# Changing a minibinder's interface with an ABC transporter ATP-binding protein

The target was an ABC transporter ATP-binding protein from Gammaproteobacteria.

Target sequence: MKNDRTSKPKSVKLSYKEQRELEQLPQLLEELETKITALQAEIADPAFFQQAHDITDAKLKALADTEAELETAFLRWEELEEKKNLTDGKA

Starting binder: KKKKKKKKKDKAKEILKLFREAAKSFYSEFIEFIRNGDGKSGIKLFSDVFKPFMREVLEDGDSEEIREFYKLYRSARKEFFELIKEAAKQ

Folding the sequences together gives this model.
Amino acid sequence: MKNDRTSKPKSVKLSYKEQRELEQLPQLLEELETKITALQAEIADPAFFQQAHDITDAKLKALADTEAELETAFLRWEELEEKKNLTDGKA
Amino acid sequence: KKKKKKKKKDKAKEILKLFREAAKSFYSEFIEFIRNGDGKSGIKLFSDVFKPFMREVLEDGDSEEIREFYKLYRSARKEFFELIKEAAKQ
């Protein structure tokens, strides 16, 4: 005996992983922005550039890495919202 | 009828407008903090102004509005950070 179930016509949806990503992005973006703020505040200290070159380079690299993470997260959010909007807004 | 989407889009446009106005309004305060050697306070003020708008855009904005908000954020933060770095080298 076999149940005849037609899948819903709406086959394009965010996957479970994508839905979880979308739900986590607000907190990630706030955490990254807070981290960038803290890094920039350290660099804003007038004595920052008087430190050893390896210390200043490490901090500047950490800032750049965190800024890249923030950009990636914003781009991912934009992508997921666009995908979600296509599946919801077609009706 | 689907009128919720329309109201959210109008709200997100208003949030972007308010952020632009806030950035202009706070620009002289940011510069004053930098000129007084208090770039830390300027960075903190920027973050305190930015976070509420980010949350509203991320909550209510579509992909286009999120992208526009990020472009505004990145441009404004880069400009202020460059000024802060120059002041810190004095």

All structures and binding outcomes here are computed predictions, with no experiments behind them.

## Helices 2 and 3 of the binder

For arginine in place of the binder's Ser63, predicted binding to the target was lower. Serine in helix 3 already touched the target's Glu78 and Glu82, and arginine added salt bridges to both, but binder Ile66 lost contact with target Glu81. Exposed salt bridges often gain little over contact with water, which may explain the poor return. The starting design remained the parent.

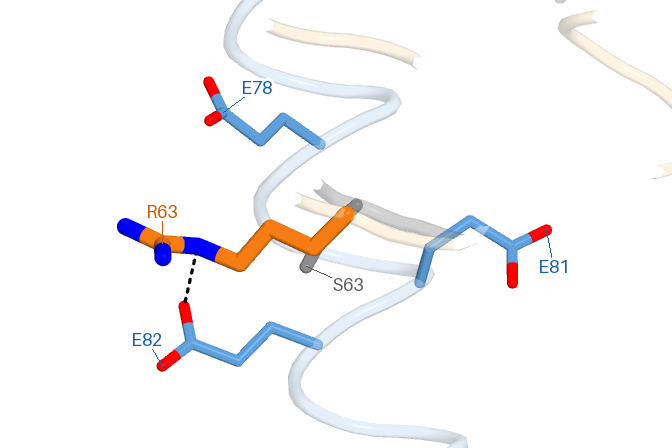
Arginine (orange) in place of Ser63 (gray), with target Glu78, Glu81 and Glu82 (blue). Each close-up shows one of several predicted models, with close polar atoms joined by dashes; the discussion ignores those that don't recur across predictions.

In the presence of glycine in place of Ser47, leucine in place of Lys51 and arginine in place of Ser63, modelled binding appeared greatly diminished. The variant could not be placed reliably. Ser47 and Lys51 had made polar bonds to the target's Glu33 and Thr34, which neither new side chain could supply, and glycine may also have loosened helix 2.

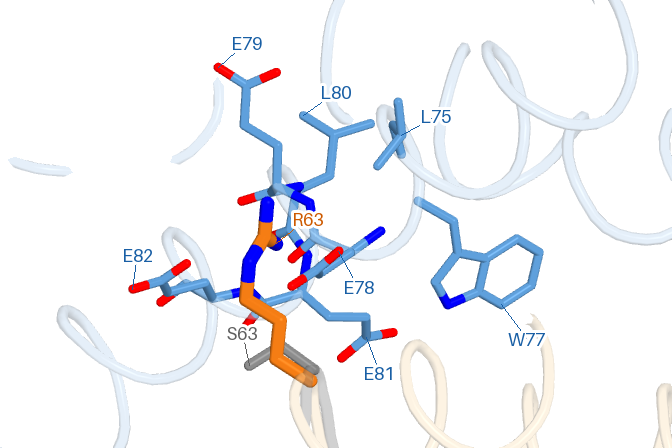
Arginine in place of Ser63 near target Glu78, Glu81 and Glu82, with the variant laid onto the parent's pose.

With methionine in place of Gly37, glycine in place of Ile43 and asparagine in place of Phe50, the target was predicted to be bound worse than by the parent. The pose was uncertain. Loop residue Gly37 had no steady contact, but Ile43 had rested against target Thr37 and Gln40, and Phe50 against Glu33, so lost nonpolar surface is a plausible cause.

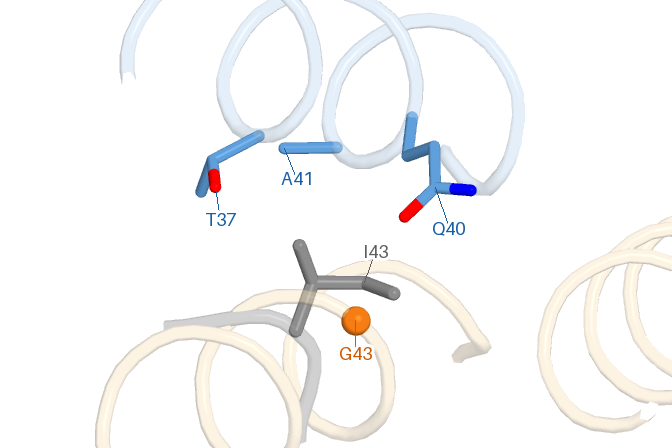
Glycine in place of Ile43, with target Thr37, Gln40 and Ala41.

For phenylalanine in place of Tyr70, predicted binding was lower. Tyrosine had lain against the target's Glu71 and Phe74. Only a hydroxyl was removed, yet no dependable pose emerged, and the contacts do not explain why.

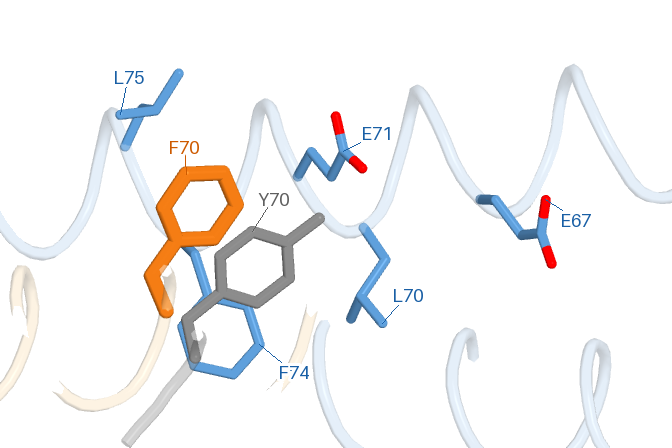
Phenylalanine in place of Tyr70, with target Leu70, Glu71 and Phe74.

In the presence of arginine in place of Lys40, threonine in place of Ile43 and lysine in place of Ser63, computed binding appeared diminished. Lys40 had touched target Ala41, which offers no charge to pair with, and threonine reduced the nonpolar surface available to target Thr37 and Gln40. With the pose unresolved, no single change could be blamed.

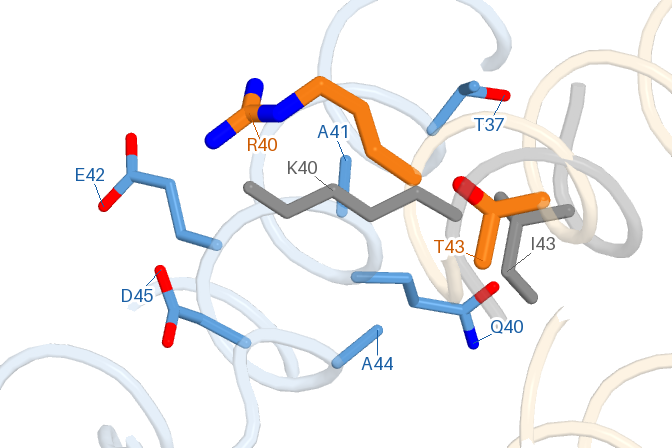
Threonine in place of Ile43 and arginine in place of Lys40, with target Thr37, Gln40 and Ala41.

With arginine in place of Ser63 and phenylalanine in place of Tyr70, the target was expected to be bound worse than by the parent. Each change had been unfavorable alone, and together they gave no trustworthy placement against the target's Glu71, Phe74, Glu78 and Glu82.

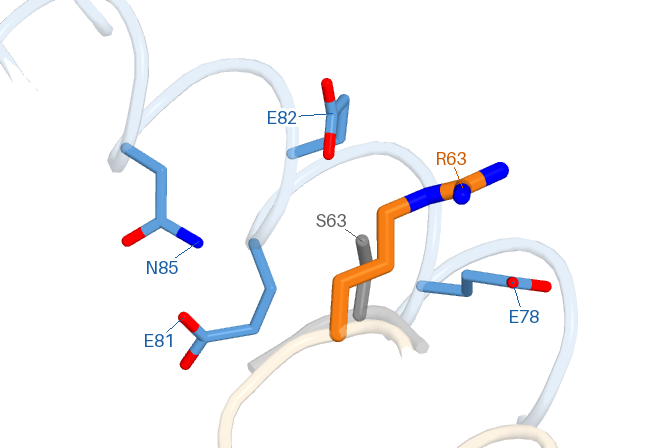
Arginine in place of Ser63, with target Glu78, Glu81 and Glu82.

For histidine in place of Tyr73, tyrosine in place of Arg74 and asparagine in place of Ala88, predicted binding was far lower, and the pose was uncertain. The old residues had touched the target's Glu33 and Leu70, formed a salt bridge with Glu71, and met Phe49, respectively. Disturbing so much of helix 3 at once was probably too costly.

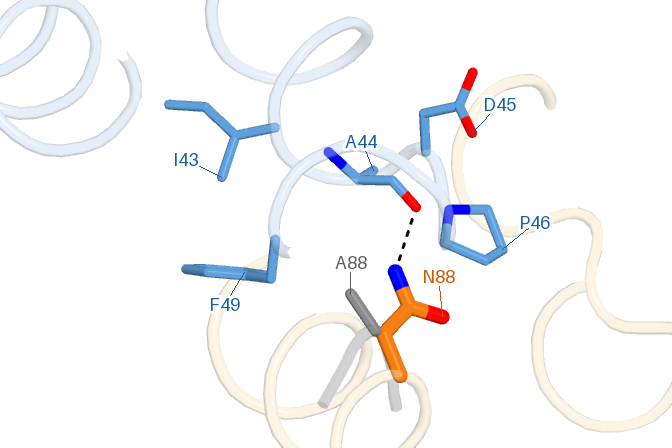
Asparagine in place of Ala88, with target Ala44, Pro46 and Phe49.

In the presence of alanine in place of Ile66 and phenylalanine in place of Tyr70, modelled binding appeared enhanced. Ala66 still touched the target's Phe74 and Trp77 but not Glu81, while Phe70 kept Phe74 and let go of Glu71. Binder Leu58 gained target Pro26 and binder Arg67 formed a salt bridge with target Glu82, though some other contacts lapsed.

Since Phe70 alone had been unfavorable, alanine evidently mattered, by itself or through the pairing. A smaller side chain may have let the helix settle against the target's aromatic rings. This variant became the parent.

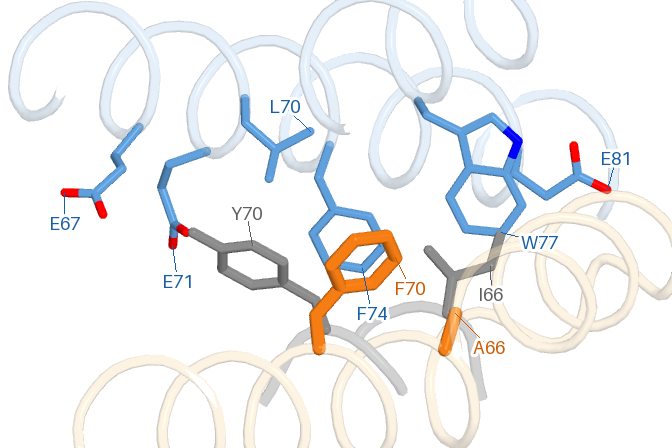
Alanine in place of Ile66 and phenylalanine in place of Tyr70, with target Glu71, Phe74, Trp77 and Glu81.

## The binder's N-terminus and the interface edges

With serine in place of Lys3, serine in place of Gly39 and lysine in place of Ser63, the target was predicted to be bound far worse than by the parent. Position 3 had no steady contact either way, and Ser39 pressed against target Ala44, which glycine had only grazed. Lys63 reached target Glu78 and replaced serine's hydrogen bond to Glu82 with a salt bridge, perhaps displacing binder Arg67, which lost its own. Binder Lys89 also left target Phe49.

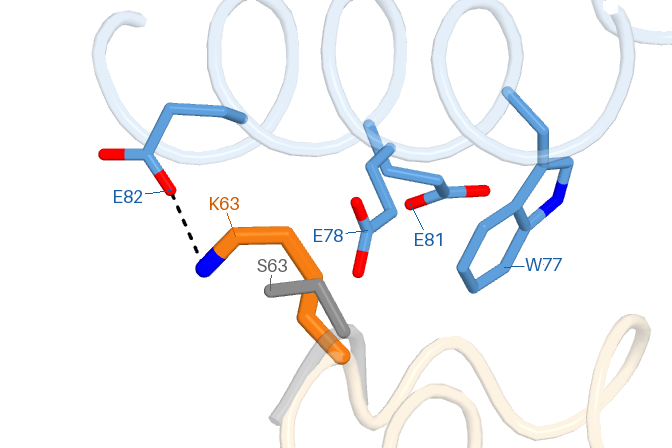
Lysine in place of Ser63, with target Glu78, Glu81 and Glu82.

For arginine in place of Lys3, predicted binding was steady. Neither side chain made lasting contact from helix 1, and the charge was conserved. The parent was kept.

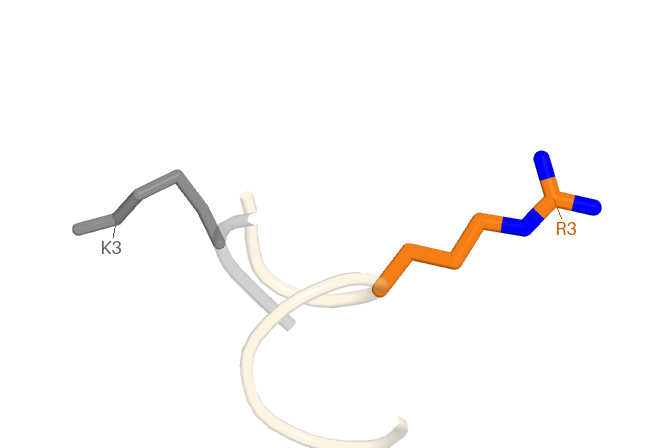
Arginine in place of Lys3, with the old binder laid onto the new pose and no target residue close enough to draw.

In the presence of valine in place of Lys40, computed binding appeared enhanced. Lysine had touched target Ala41, whereas valine covered both Ala41 and Ala44. A compact nonpolar group likely suited these methyl side chains better than a flexible, charged one. Although binder Lys51 and Ala88 lost their contacts with target Glu33 and Phe49, this variant became the parent.

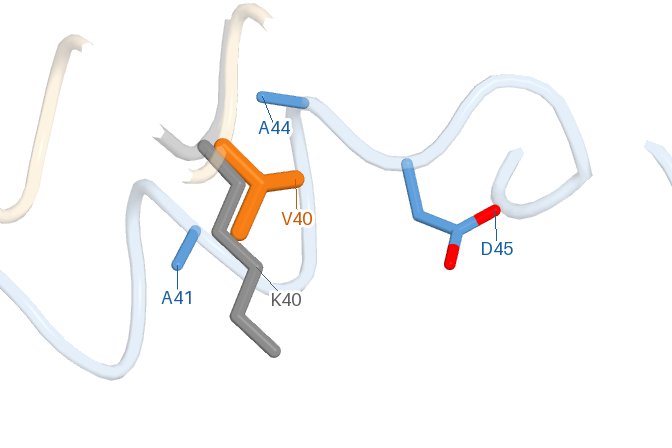
Valine in place of Lys40, with target Ala41, Ala44 and Asp45.

With aspartate in place of Lys44 and lysine in place of Ala88, the target was expected to be bound far worse than by the parent. Lys44 had only brushed target Thr37 and Ala41, and Ala88 had skimmed Ala44 and Pro46. The variant had no reliable pose. Aspartate may have been repelled by this acidic surface, or lysine may have been too bulky.

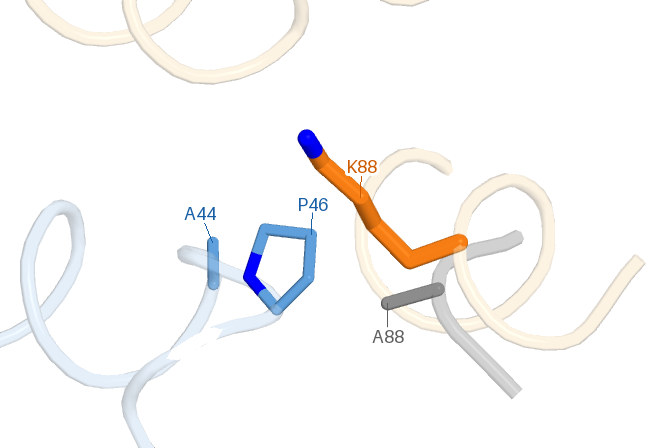
Lysine in place of Ala88, with target Ala44 and Pro46.

For serine in place of Lys1 and leucine in place of Lys51, predicted binding was lower. Ser1 gave up a contact with target Asp88. Leu51 touched target Glu30 and Glu33 but lost lysine's hydrogen bond to Thr34. Both changes removed positive charge near acidic residues, a likely cost.

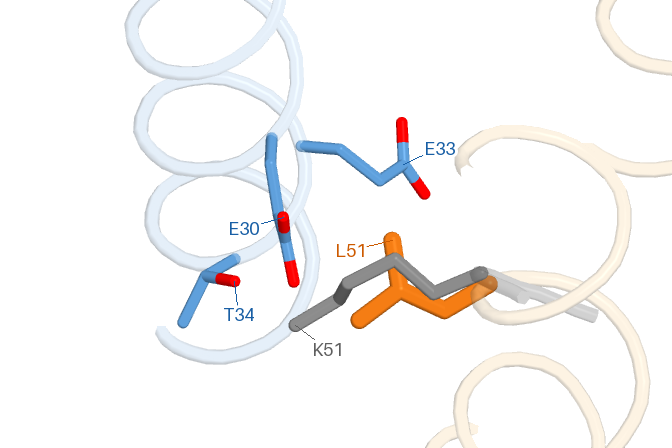
Leucine in place of Lys51, with target Glu30, Glu33 and Thr34.

## Around the target's Glu33, Gln40 and Phe74

In the presence of valine in place of Phe50, arginine in place of Tyr73 and methionine in place of Phe81, modelled binding appeared greatly enhanced. Val50 touched target Glu33, where phenylalanine no longer had a steady contact. Arg73 traded tyrosine's hydrogen bond to Glu33 for salt bridges with target Glu33 and Glu67, and also lay against Leu70. Met81 kept target Gln40 and Ile43 but lost Leu63.

Binder Phe70 and Ala88 also picked up target Leu70 and Phe49. Better charge pairing and a closer fit without the bulky rings could both have helped, but no change was tested alone. All three went into the new parent.

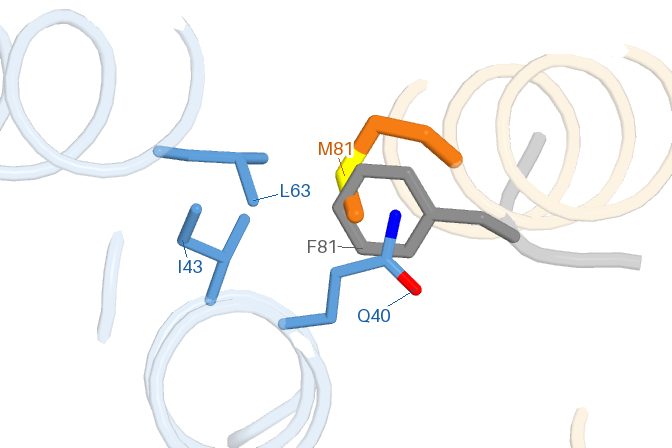
Methionine in place of Phe81, with target Gln40, Ile43 and Leu63.

With phenylalanine in place of Leu58, the target was predicted to be bound far worse than by the parent. The ring kept leucine's contacts with target Pro26, Leu29 and Trp77, and the residue added Phe74 and a backbone hydrogen bond with Trp77. However, binder Arg73 lost target Leu70. Crowding is possible, though the contacts hardly explain so large a drop.

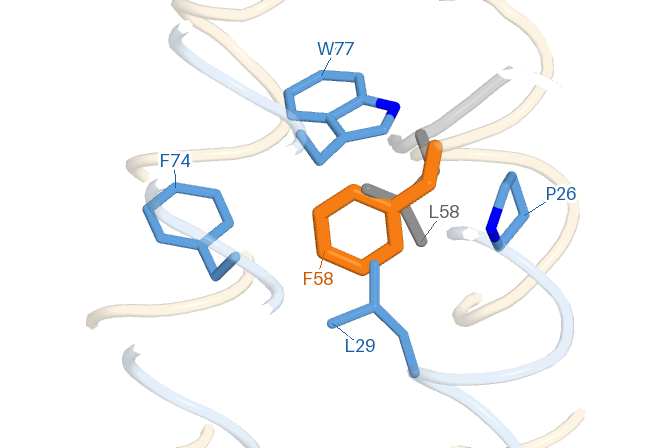
Phenylalanine in place of Leu58, with target Pro26, Leu29, Phe74 and Trp77.

For valine in place of Phe70, predicted binding was far lower, with no dependable pose. Phenylalanine had spanned the target's Leu29, Leu70 and Phe74. Valine was probably too short to fill that hydrophobic patch, and it also favors helices less.

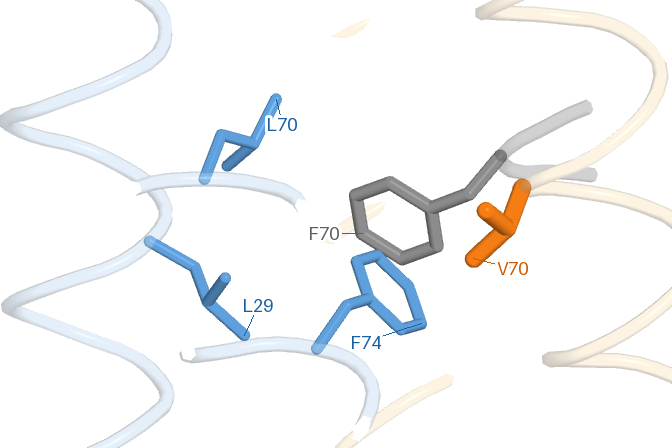
Valine in place of Phe70, with target Leu29, Leu70 and Phe74.

In the presence of arginine in place of Ser63 and lysine in place of Arg74, computed binding appeared unaffected. Arg63 lay along target Glu78, Glu81 and Glu82 without forming salt bridges, and serine's hydrogen bond to Glu82 was gone. Lys74 preserved the salt bridge to target Glu71, suggesting that either positive side chain could serve. A few contacts elsewhere lapsed, and the parent stayed.

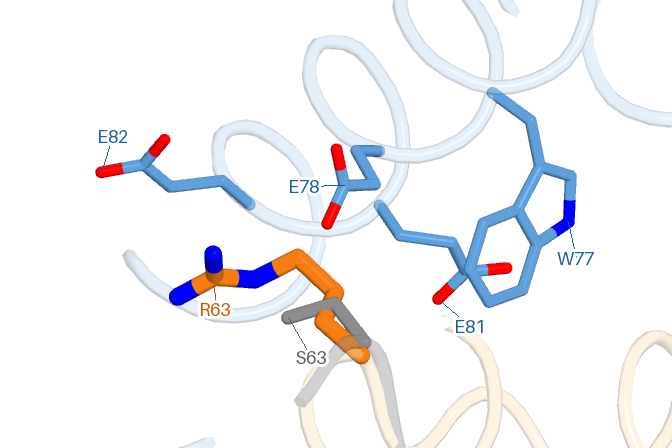
Arginine in place of Ser63, with target Glu78, Glu81 and Glu82.

With alanine in place of Arg77 and tyrosine in place of Met81, the target was expected to be bound far worse than by the parent. Arg77 had formed a salt bridge with target Glu33, hydrogen-bonded to Thr37 and Gln40, and leaned on Ile36, while alanine scarcely reached Gln40. Tyr81 kept target Ile43 and exchanged Gln40 for Leu60. Losing arginine's network is the likelier cause, though the changes were not separated.

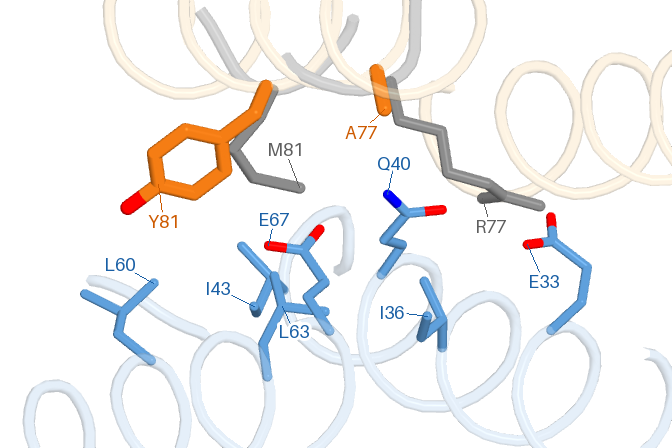
Alanine in place of Arg77 and tyrosine in place of Met81, with target Glu33, Ile36, Gln40, Ile43 and Leu60.

## The whole interface

The best design carried Val40, Val50, Ala66, Phe70, Arg73 and Met81. It had a confidently modelled interface and far better predicted binding than the start.

Final binder: KKKKKKKKKDKAKEILKLFREAAKSFYSEFIEFIRNGDGVSGIKLFSDVVKPFMREVLEDGDSEEAREFFKLRRSARKEFMELIKEAAKQ

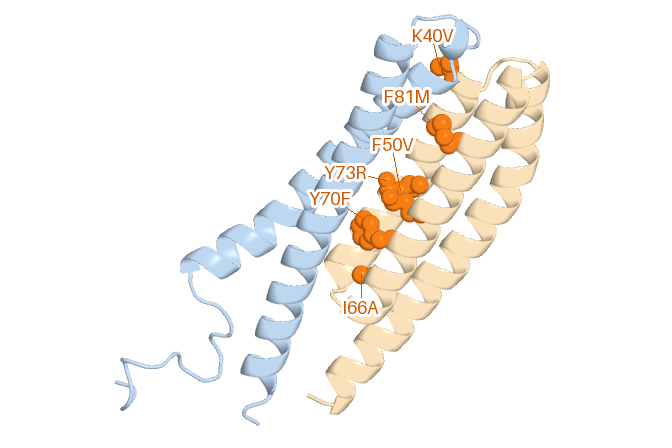
The final complex, with the target pale blue, the binder pale orange and side chains that differ from the start as orange spheres.

The predictions favor well-fitted nonpolar side chains on binder helices 2 and 3. Leu58, a small Ala66 and an aromatic Phe70 covered the patch around the target's Leu29, Phe74 and Trp77. Val40, Ile43 and Met81 covered the stretch from target Thr37 to Ala44, and Val50 sat against Glu33.

They also favor positive charge in particular places: Arg73 and Arg77 at target Glu33, Lys51 near Glu30 and Thr34, and arginine or lysine at binder position 74 for target Glu71.

The clearest changes to avoid were enlarging Leu58 to phenylalanine and shrinking Phe70 to valine. Combined changes also argued against removing Arg77, making position 44 acidic or enlarging Ala88. No variant with a long positive side chain in place of Ser63 improved predicted binding, despite the nearby target glutamates.